A binder for this site on the DUF4287 domain-containing protein from a Chloroflexota bacterium has to satisfy several kinds of chemistry at once. Across two helical stretches and the loop between them, acids and bases sit beside small residues that offer little more than backbone. The problem is to pair the charges and cover the surface without stranding polar groups away from water.

Target sequence: MTLQDHLADPKFRSYITNIEAKTGNGPDDFIRLARKKGFLEPGVKAGPIIEWLNKDFGLGRGHAMAVVVVLRTAGGK

Starting antibody Fv: VH: EVQLVQSGAEVKKPGESLKISCKGSGYTFTSYRMSWVRQMPGKGLEWMGFIHPYLSVTNYAPSFQGQVTISADKSISTAYLQWSSLKASDTAMYYCARGLSRRNPKVLGSWGQGTLVTVSS VL: DIQMTQSPSSLSASVGDRVTITCRASQSIDNRLAWYQQKPGKAPKLLIYAASSLQSGVPSRFSGSGSGTDFTLTISSLQPEDFATYYCQQSEILPLTFGQGTKVEIK

HC and LC mark the binder's heavy and light chains, each numbered sequentially. All structures and binding outcomes here are computed predictions, and none comes from an experiment. Each variant is built on, and compared with, the best design so far, called the parent.

## Variant 1: HC p.Asn59Asp

HC Asn59, in CDR-H2, hydrogen-bonds to the backbone of target Lys22. Replacing it with aspartate makes for a worse predicted binder, and the parent stays.

The variant has no reliable pose to inspect. Aspartate keeps asparagine's shape but cannot donate a hydrogen bond, which may be what this backbone needs.

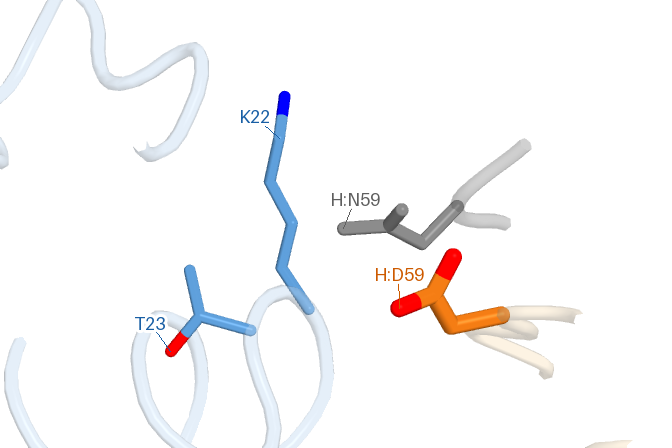
HC p.Asn59Asp beside target Lys22 and Thr23, with the old side chain in gray, the new one in orange and target residues in blue. These views use one predicted model apiece and draw its polar contacts as dashes; only those that persist from model to model count as bonds in the text.

## Variant 2: HC p.Phe50His

Consider histidine in place of HC Phe50, a CDR-H2 ring that grazes target Ala21, Lys22 and Gly24. Relative to the parent, predicted affinity is sharply lowered, and the substitution is dropped.

The new contacts are uncertain, and the light original ones hardly explain so large a loss. Phenylalanine may supply hydrophobic support that a smaller, more polar ring cannot.

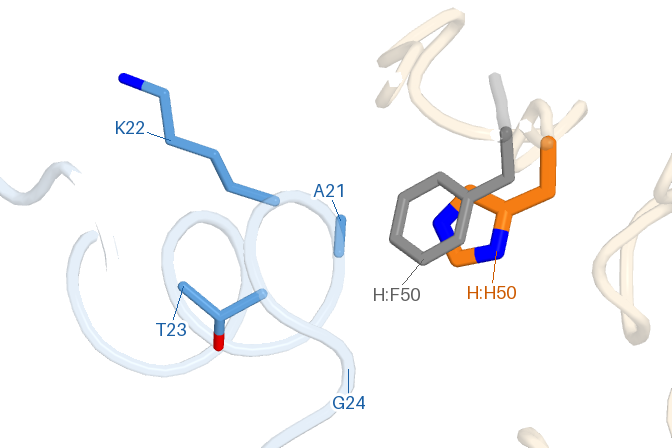
HC p.Phe50His with target Ala21, Lys22, Thr23 and Gly24.

## Variant 3: LC p.Glu92Trp and p.Ile93Leu

Two CDR-L3 residues change together. Both rest against target Leu33, and LC Glu92 also forms salt bridges with target Arg32 and Lys36. What follows is impaired predicted binding, so neither substitution is kept.

No dependable pose emerges. Tryptophan cannot replace the salt bridges, a plausible cause, although the leucine's share is unknown.

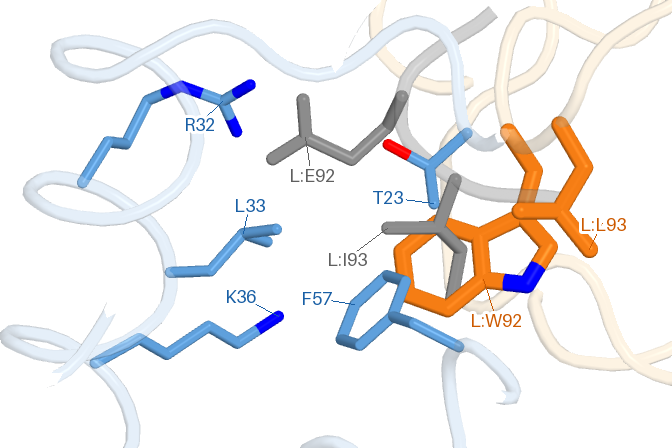
LC p.Glu92Trp and p.Ile93Leu with target Thr23, Arg32, Leu33, Lys36 and Phe57.

## Variant 4: HC p.Leu55Ala

HC Leu55, in CDR-H2, lies against target Asn18 and is trimmed here to alanine. The predicted verdict is a large loss, and leucine stays.

The variant cannot be placed with confidence. A lone methyl group probably leaves bare some surface that leucine covers.

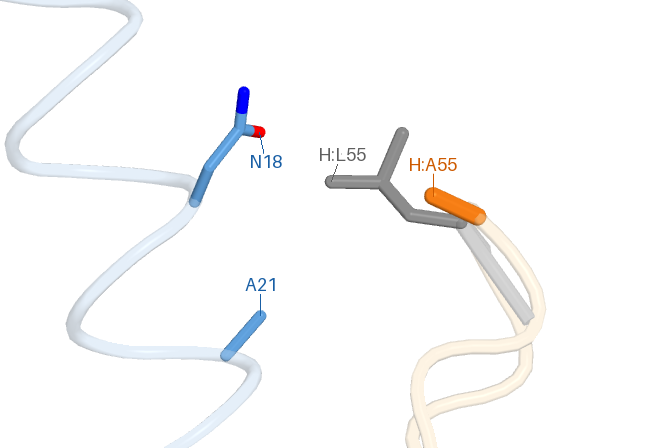
HC p.Leu55Ala, overlaid on the parent's pose, with target Asn18 and Ala21.

## Variant 5: HC p.Phe50Ile and p.Arg102Met

HC Phe50 brushes target Ala21, Lys22 and Gly24, while HC Arg102 in CDR-H3 just reaches target Glu20. Isoleucine and methionine in their places make for a far worse predicted binder, and both are discarded.

There is no trustworthy pose, and the effects cannot be separated. Alongside the histidine result, the loss is consistent with a need for phenylalanine's flat, nonpolar ring.

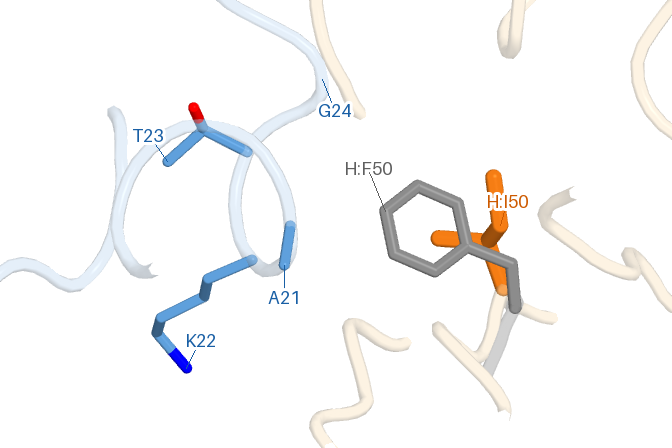
HC p.Phe50Ile, overlaid on the parent's pose, with target Ala21, Lys22, Thr23 and Gly24.

## Variant 6: LC p.Arg32Glu

Consider reversing the charge of LC Arg32 in CDR-L1, which lies against the target's own Arg32, positive beside positive. Predicted affinity is lowered, so the arginine remains.

The new geometry is unresolved. Target Asp29 is also nearby, so glutamate may trade one repulsion for another while giving up arginine's packing.

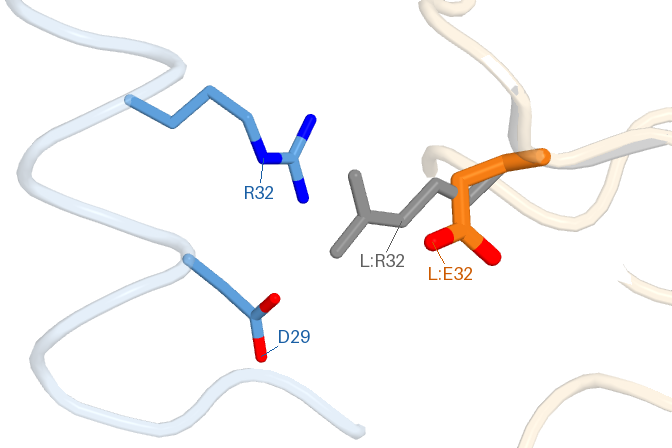
LC p.Arg32Glu, overlaid on the parent's pose, with target Asp29 and Arg32.

## Variant 7: HC p.Val57Ile

The binder gains one carbon at HC Val57, a CDR-H2 residue that contacts target Ala21 and Lys22. Predicted binding is enhanced, and this variant becomes the parent.

Isoleucine keeps both contacts and also reaches target Asn18. In this parent, the benefit may come from covering more helix with a similar branched shape.

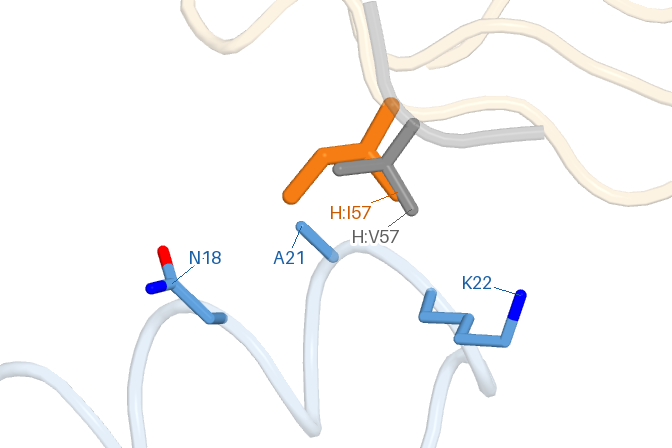
HC p.Val57Ile with target Asn18, Ala21 and Lys22.

## Variant 8: LC p.Glu92Asp

LC Glu92, which pairs with target Arg32 and Lys36 and leans on Leu33, is shortened to aspartate. The computed verdict is about neutral, and the parent is retained.

Aspartate keeps both salt bridges but loses the Leu33 contact, while LC Asp30 gains packing against target Lys36. Charge seems to matter more here than length.

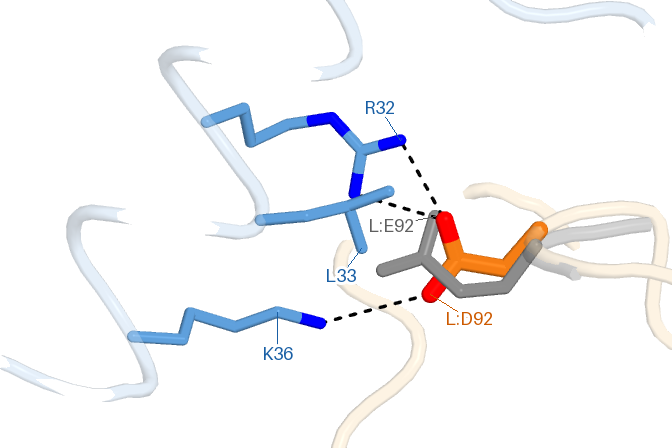
LC p.Glu92Asp with target Arg32, Leu33 and Lys36.

## Variant 9: LC p.Asp30Leu

LC Asp30, in CDR-L1, forms its own salt bridges with target Arg32 and Lys36. Leucine here makes for a far worse predicted binder and is rejected.

No convincing pose is found. Leucine cannot balance either positive charge, which suggests that the acid at LC position 92 is not enough alone.

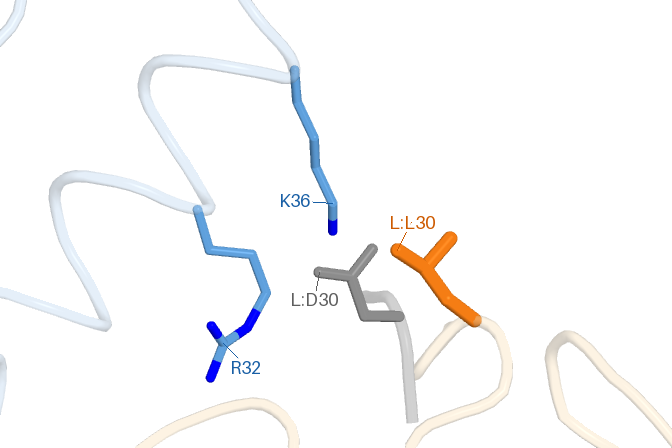
LC p.Asp30Leu with target Arg32 and Lys36.

## Variant 10: HC p.Leu55Thr and p.Ile57Phe

Consider two CDR-H2 substitutions. In this parent, HC Leu55 skims target Thr17, Asn18 and Ala21, and HC Ile57 sits against Asn18, Ala21 and Lys22. Expected affinity falls steeply, and the parent stands.

The variant's contacts are uncertain. Threonine, like alanine earlier, may be too short, or the rigid phenyl ring may crowd the helix. Either or both could be responsible.

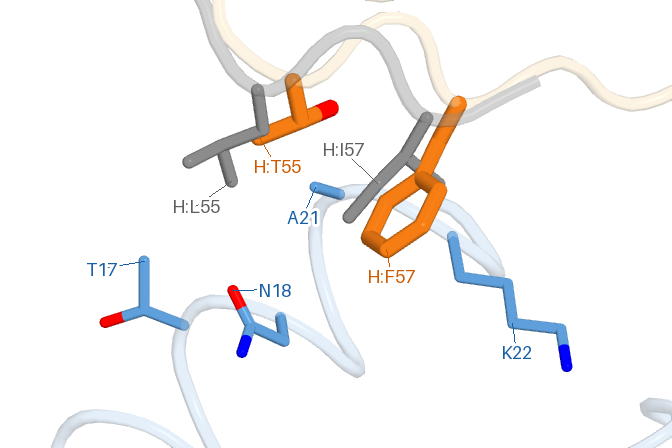
HC p.Leu55Thr and p.Ile57Phe with target Thr17, Asn18, Ala21 and Lys22.

## Variant 11: HC p.Tyr54Glu and LC p.Glu92Asp

Both chains change. HC Tyr54 in CDR-H2 has no consistent target contact, while LC Glu92 engages target Arg32, Leu33 and Lys36. Predicted binding improves, and both substitutions enter the parent.

LC Asp92 again keeps the salt bridges and loses Leu33, and LC Asp30 again settles against target Lys36. Since that substitution alone is about neutral, the gain probably depends on HC Glu54. It finds no steady partner on the target, so contacts do not explain its effect.

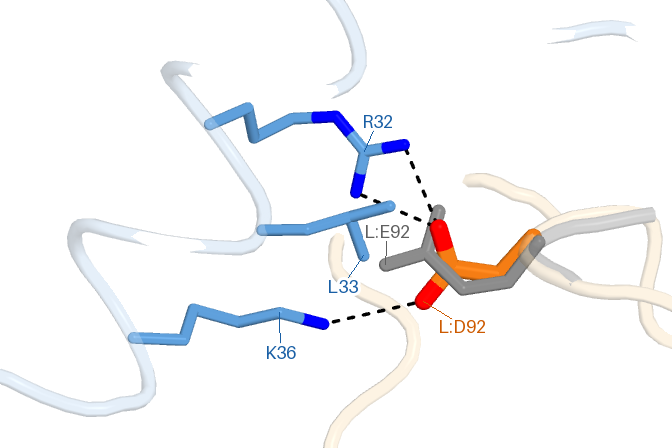
LC p.Glu92Asp with target Arg32, Leu33 and Lys36.

## Variant 12: HC p.Pro53Val

HC Pro53, another CDR-H2 residue without a lasting target contact, becomes valine. The predicted verdict is a gain, and the valine is carried forward.

Valine also stays off the target. Elsewhere, HC Arg33 adds a hydrogen bond to the backbone of target Ala21, and HC Lys106 gains packing against Gly24. Removing proline's backbone constraint may let the surrounding loops settle more favorably.

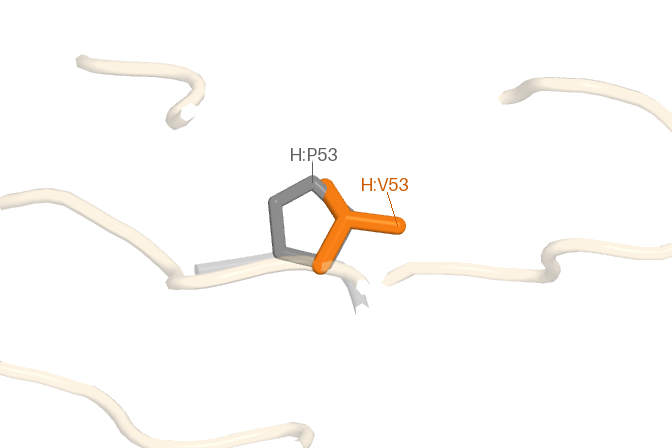
HC p.Pro53Val, with no target residue close enough to be drawn.

## Variant 13: LC p.Arg32Leu and p.Leu94Asp

LC Arg32 still lies against target Arg32 and now also forms a salt bridge with target Asp29. LC Leu94, in CDR-L3, covers target Thr23. Changing them to leucine and aspartate makes for a far worse predicted binder, so both are set aside.

The pose is unreliable. One substitution removes a charge partner, and the other may force an acid into a poorly hydrated spot, but their shares are unknown.

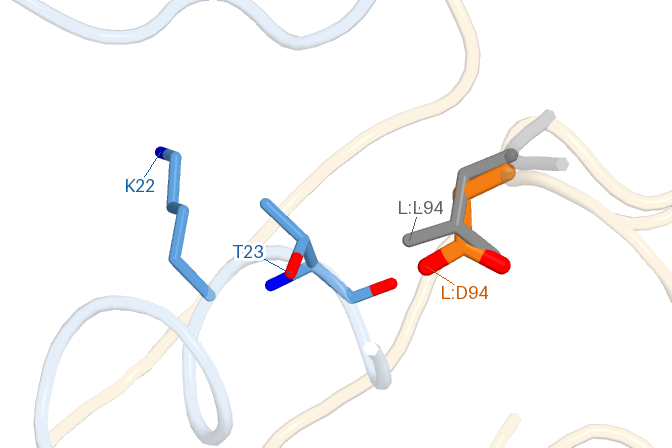
LC p.Leu94Asp, overlaid on the parent's pose, with target Lys22 and Thr23.

## Variant 14: HC p.Arg33His and p.Arg102Ser

Consider replacing two arginines. HC Arg33, in CDR-H1, hydrogen-bonds to the backbone of target Glu20 and Ala21, while HC Arg102 now has no steady contact. Predicted affinity is raised, and this becomes the parent.

HC His33 keeps only the Ala21 bond but also packs against that residue, and HC Ser102 makes no steady contact. HC Arg103 gains packing and a salt bridge with target Glu20, HC Pro105 meets target Gly24, and LC Ile93 loses a contact with target Phe57. The pair may give CDR-H3 room to engage, though neither substitution is tested alone.

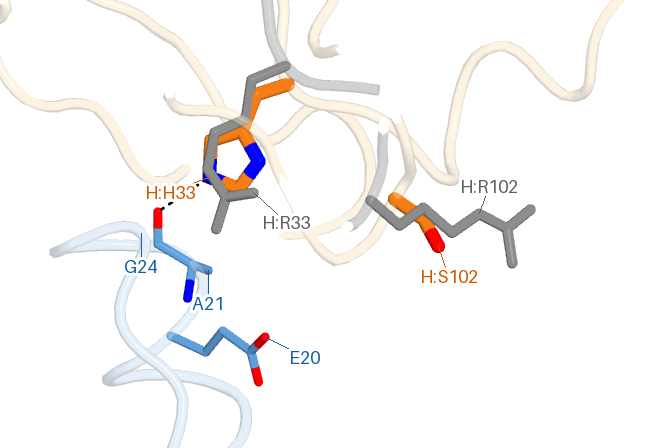
HC p.Arg33His and p.Arg102Ser with target Glu20, Ala21 and Gly24.

## Variant 15: HC p.Ile57Val

HC Ile57, touching target Asn18, Ala21 and Lys22, is changed back to valine. There is little net effect on predicted binding, and isoleucine stays.

Valine holds Ala21 and Lys22 but lets go of Asn18. The extra carbon's value apparently depends on context, perhaps fading as other contacts accumulate.

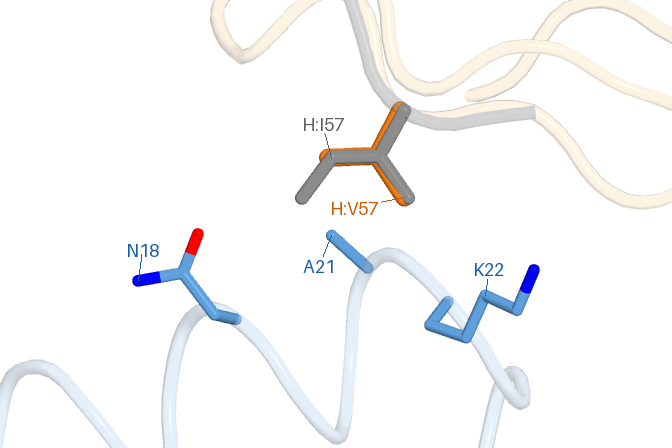
HC p.Ile57Val with target Asn18, Ala21 and Lys22.

## Variant 16: HC p.Arg103Tyr

Tyrosine replaces HC Arg103, which lies along target Glu20 and forms a salt bridge with it. The modelled verdict is a loss, so arginine is kept.

Tyrosine only grazes Glu20. A neutral ring probably cannot match a flexible, positive side chain that supplies both packing and charge pairing.

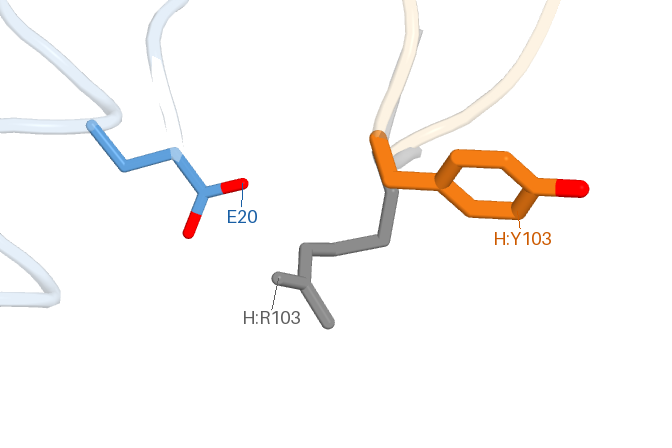
HC p.Arg103Tyr with target Glu20.

## Variant 17: HC p.Ile57Glu and p.Arg103Pro

HC Ile57 covers target Asn18, Ala21 and Lys22, and HC Arg103 pairs with target Glu20. Glutamate and proline in their places make for a far worse predicted binder, and neither is adopted.

HC Glu57 loses Asn18, keeps the other two contacts and adds a salt bridge to Lys22. HC Pro103 merely brushes target Glu20 and Asp29. HC His33 gains a bond to the target's Glu20 backbone, and HC Phe50 and Leu55 gain packing on target Gly24 and Ala21 respectively, while LC Asp30 loses its packing on Lys36. The additions apparently fail to offset the lost Glu20 salt bridge, a stiffened loop or the cost of partly burying glutamate.

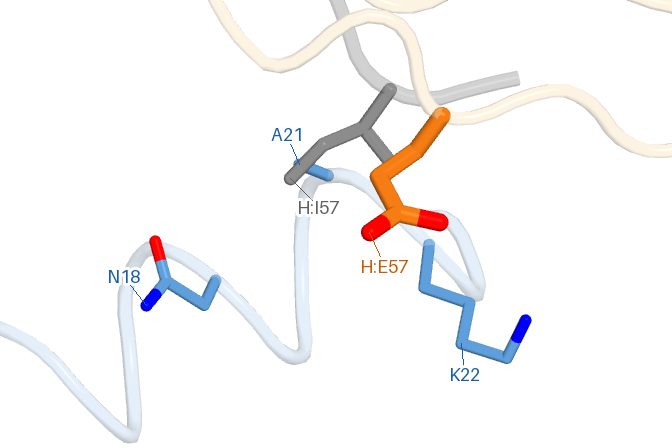
HC p.Ile57Glu with target Asn18, Ala21 and Lys22.

## The resulting design

The best design is variant 14, which has a confidently modelled interface and is predicted to bind far better than the start. It carries HC p.Arg33His, p.Pro53Val, p.Tyr54Glu, p.Val57Ile and p.Arg102Ser, plus LC p.Glu92Asp.

Final sequence: VH: EVQLVQSGAEVKKPGESLKISCKGSGYTFTSYHMSWVRQMPGKGLEWMGFIHVELSITNYAPSFQGQVTISADKSISTAYLQWSSLKASDTAMYYCARGLSSRNPKVLGSWGQGTLVTVSS VL: DIQMTQSPSSLSASVGDRVTITCRASQSIDNRLAWYQQKPGKAPKLLIYAASSLQSGVPSRFSGSGSGTDFTLTISSLQPEDFATYYCQQSDILPLTFGQGTKVEIK

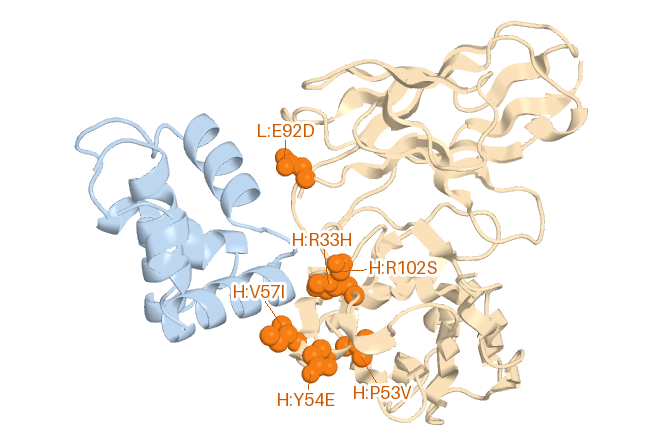
The whole final complex, with the target in pale blue, the binder in pale orange and side chains that differ from the start as orange spheres.

## What this target wants

On the light chain, the predictions favor acids at positions 30 and 92 facing target Arg32 and Lys36, with either aspartate or glutamate serving at 92. They also favor keeping LC Arg32 near target Asp29, despite its positive neighbor. LC Ile93 and Leu94 give nonpolar cover to target Leu33 and Thr23, though neither is varied alone.

On the heavy chain, they favor phenylalanine at 50, leucine at 55 and isoleucine or valine at 57 around target Asn18, Ala21 and Lys22. HC His33 and Asn59 supply hydrogen bonds to the target backbone, HC Arg103 pairs with target Glu20, and HC Pro105 and Lys106 meet the target's loop. HC Val53 and Glu54 appear to help without steady contacts of their own.

The changes to avoid, on these predictions, are removing paired charges, shrinking the hydrophobic residues at HC 50 and 55, and adding an acid simply because a target base is close. Each position has to suit all of its neighbors, backbone included.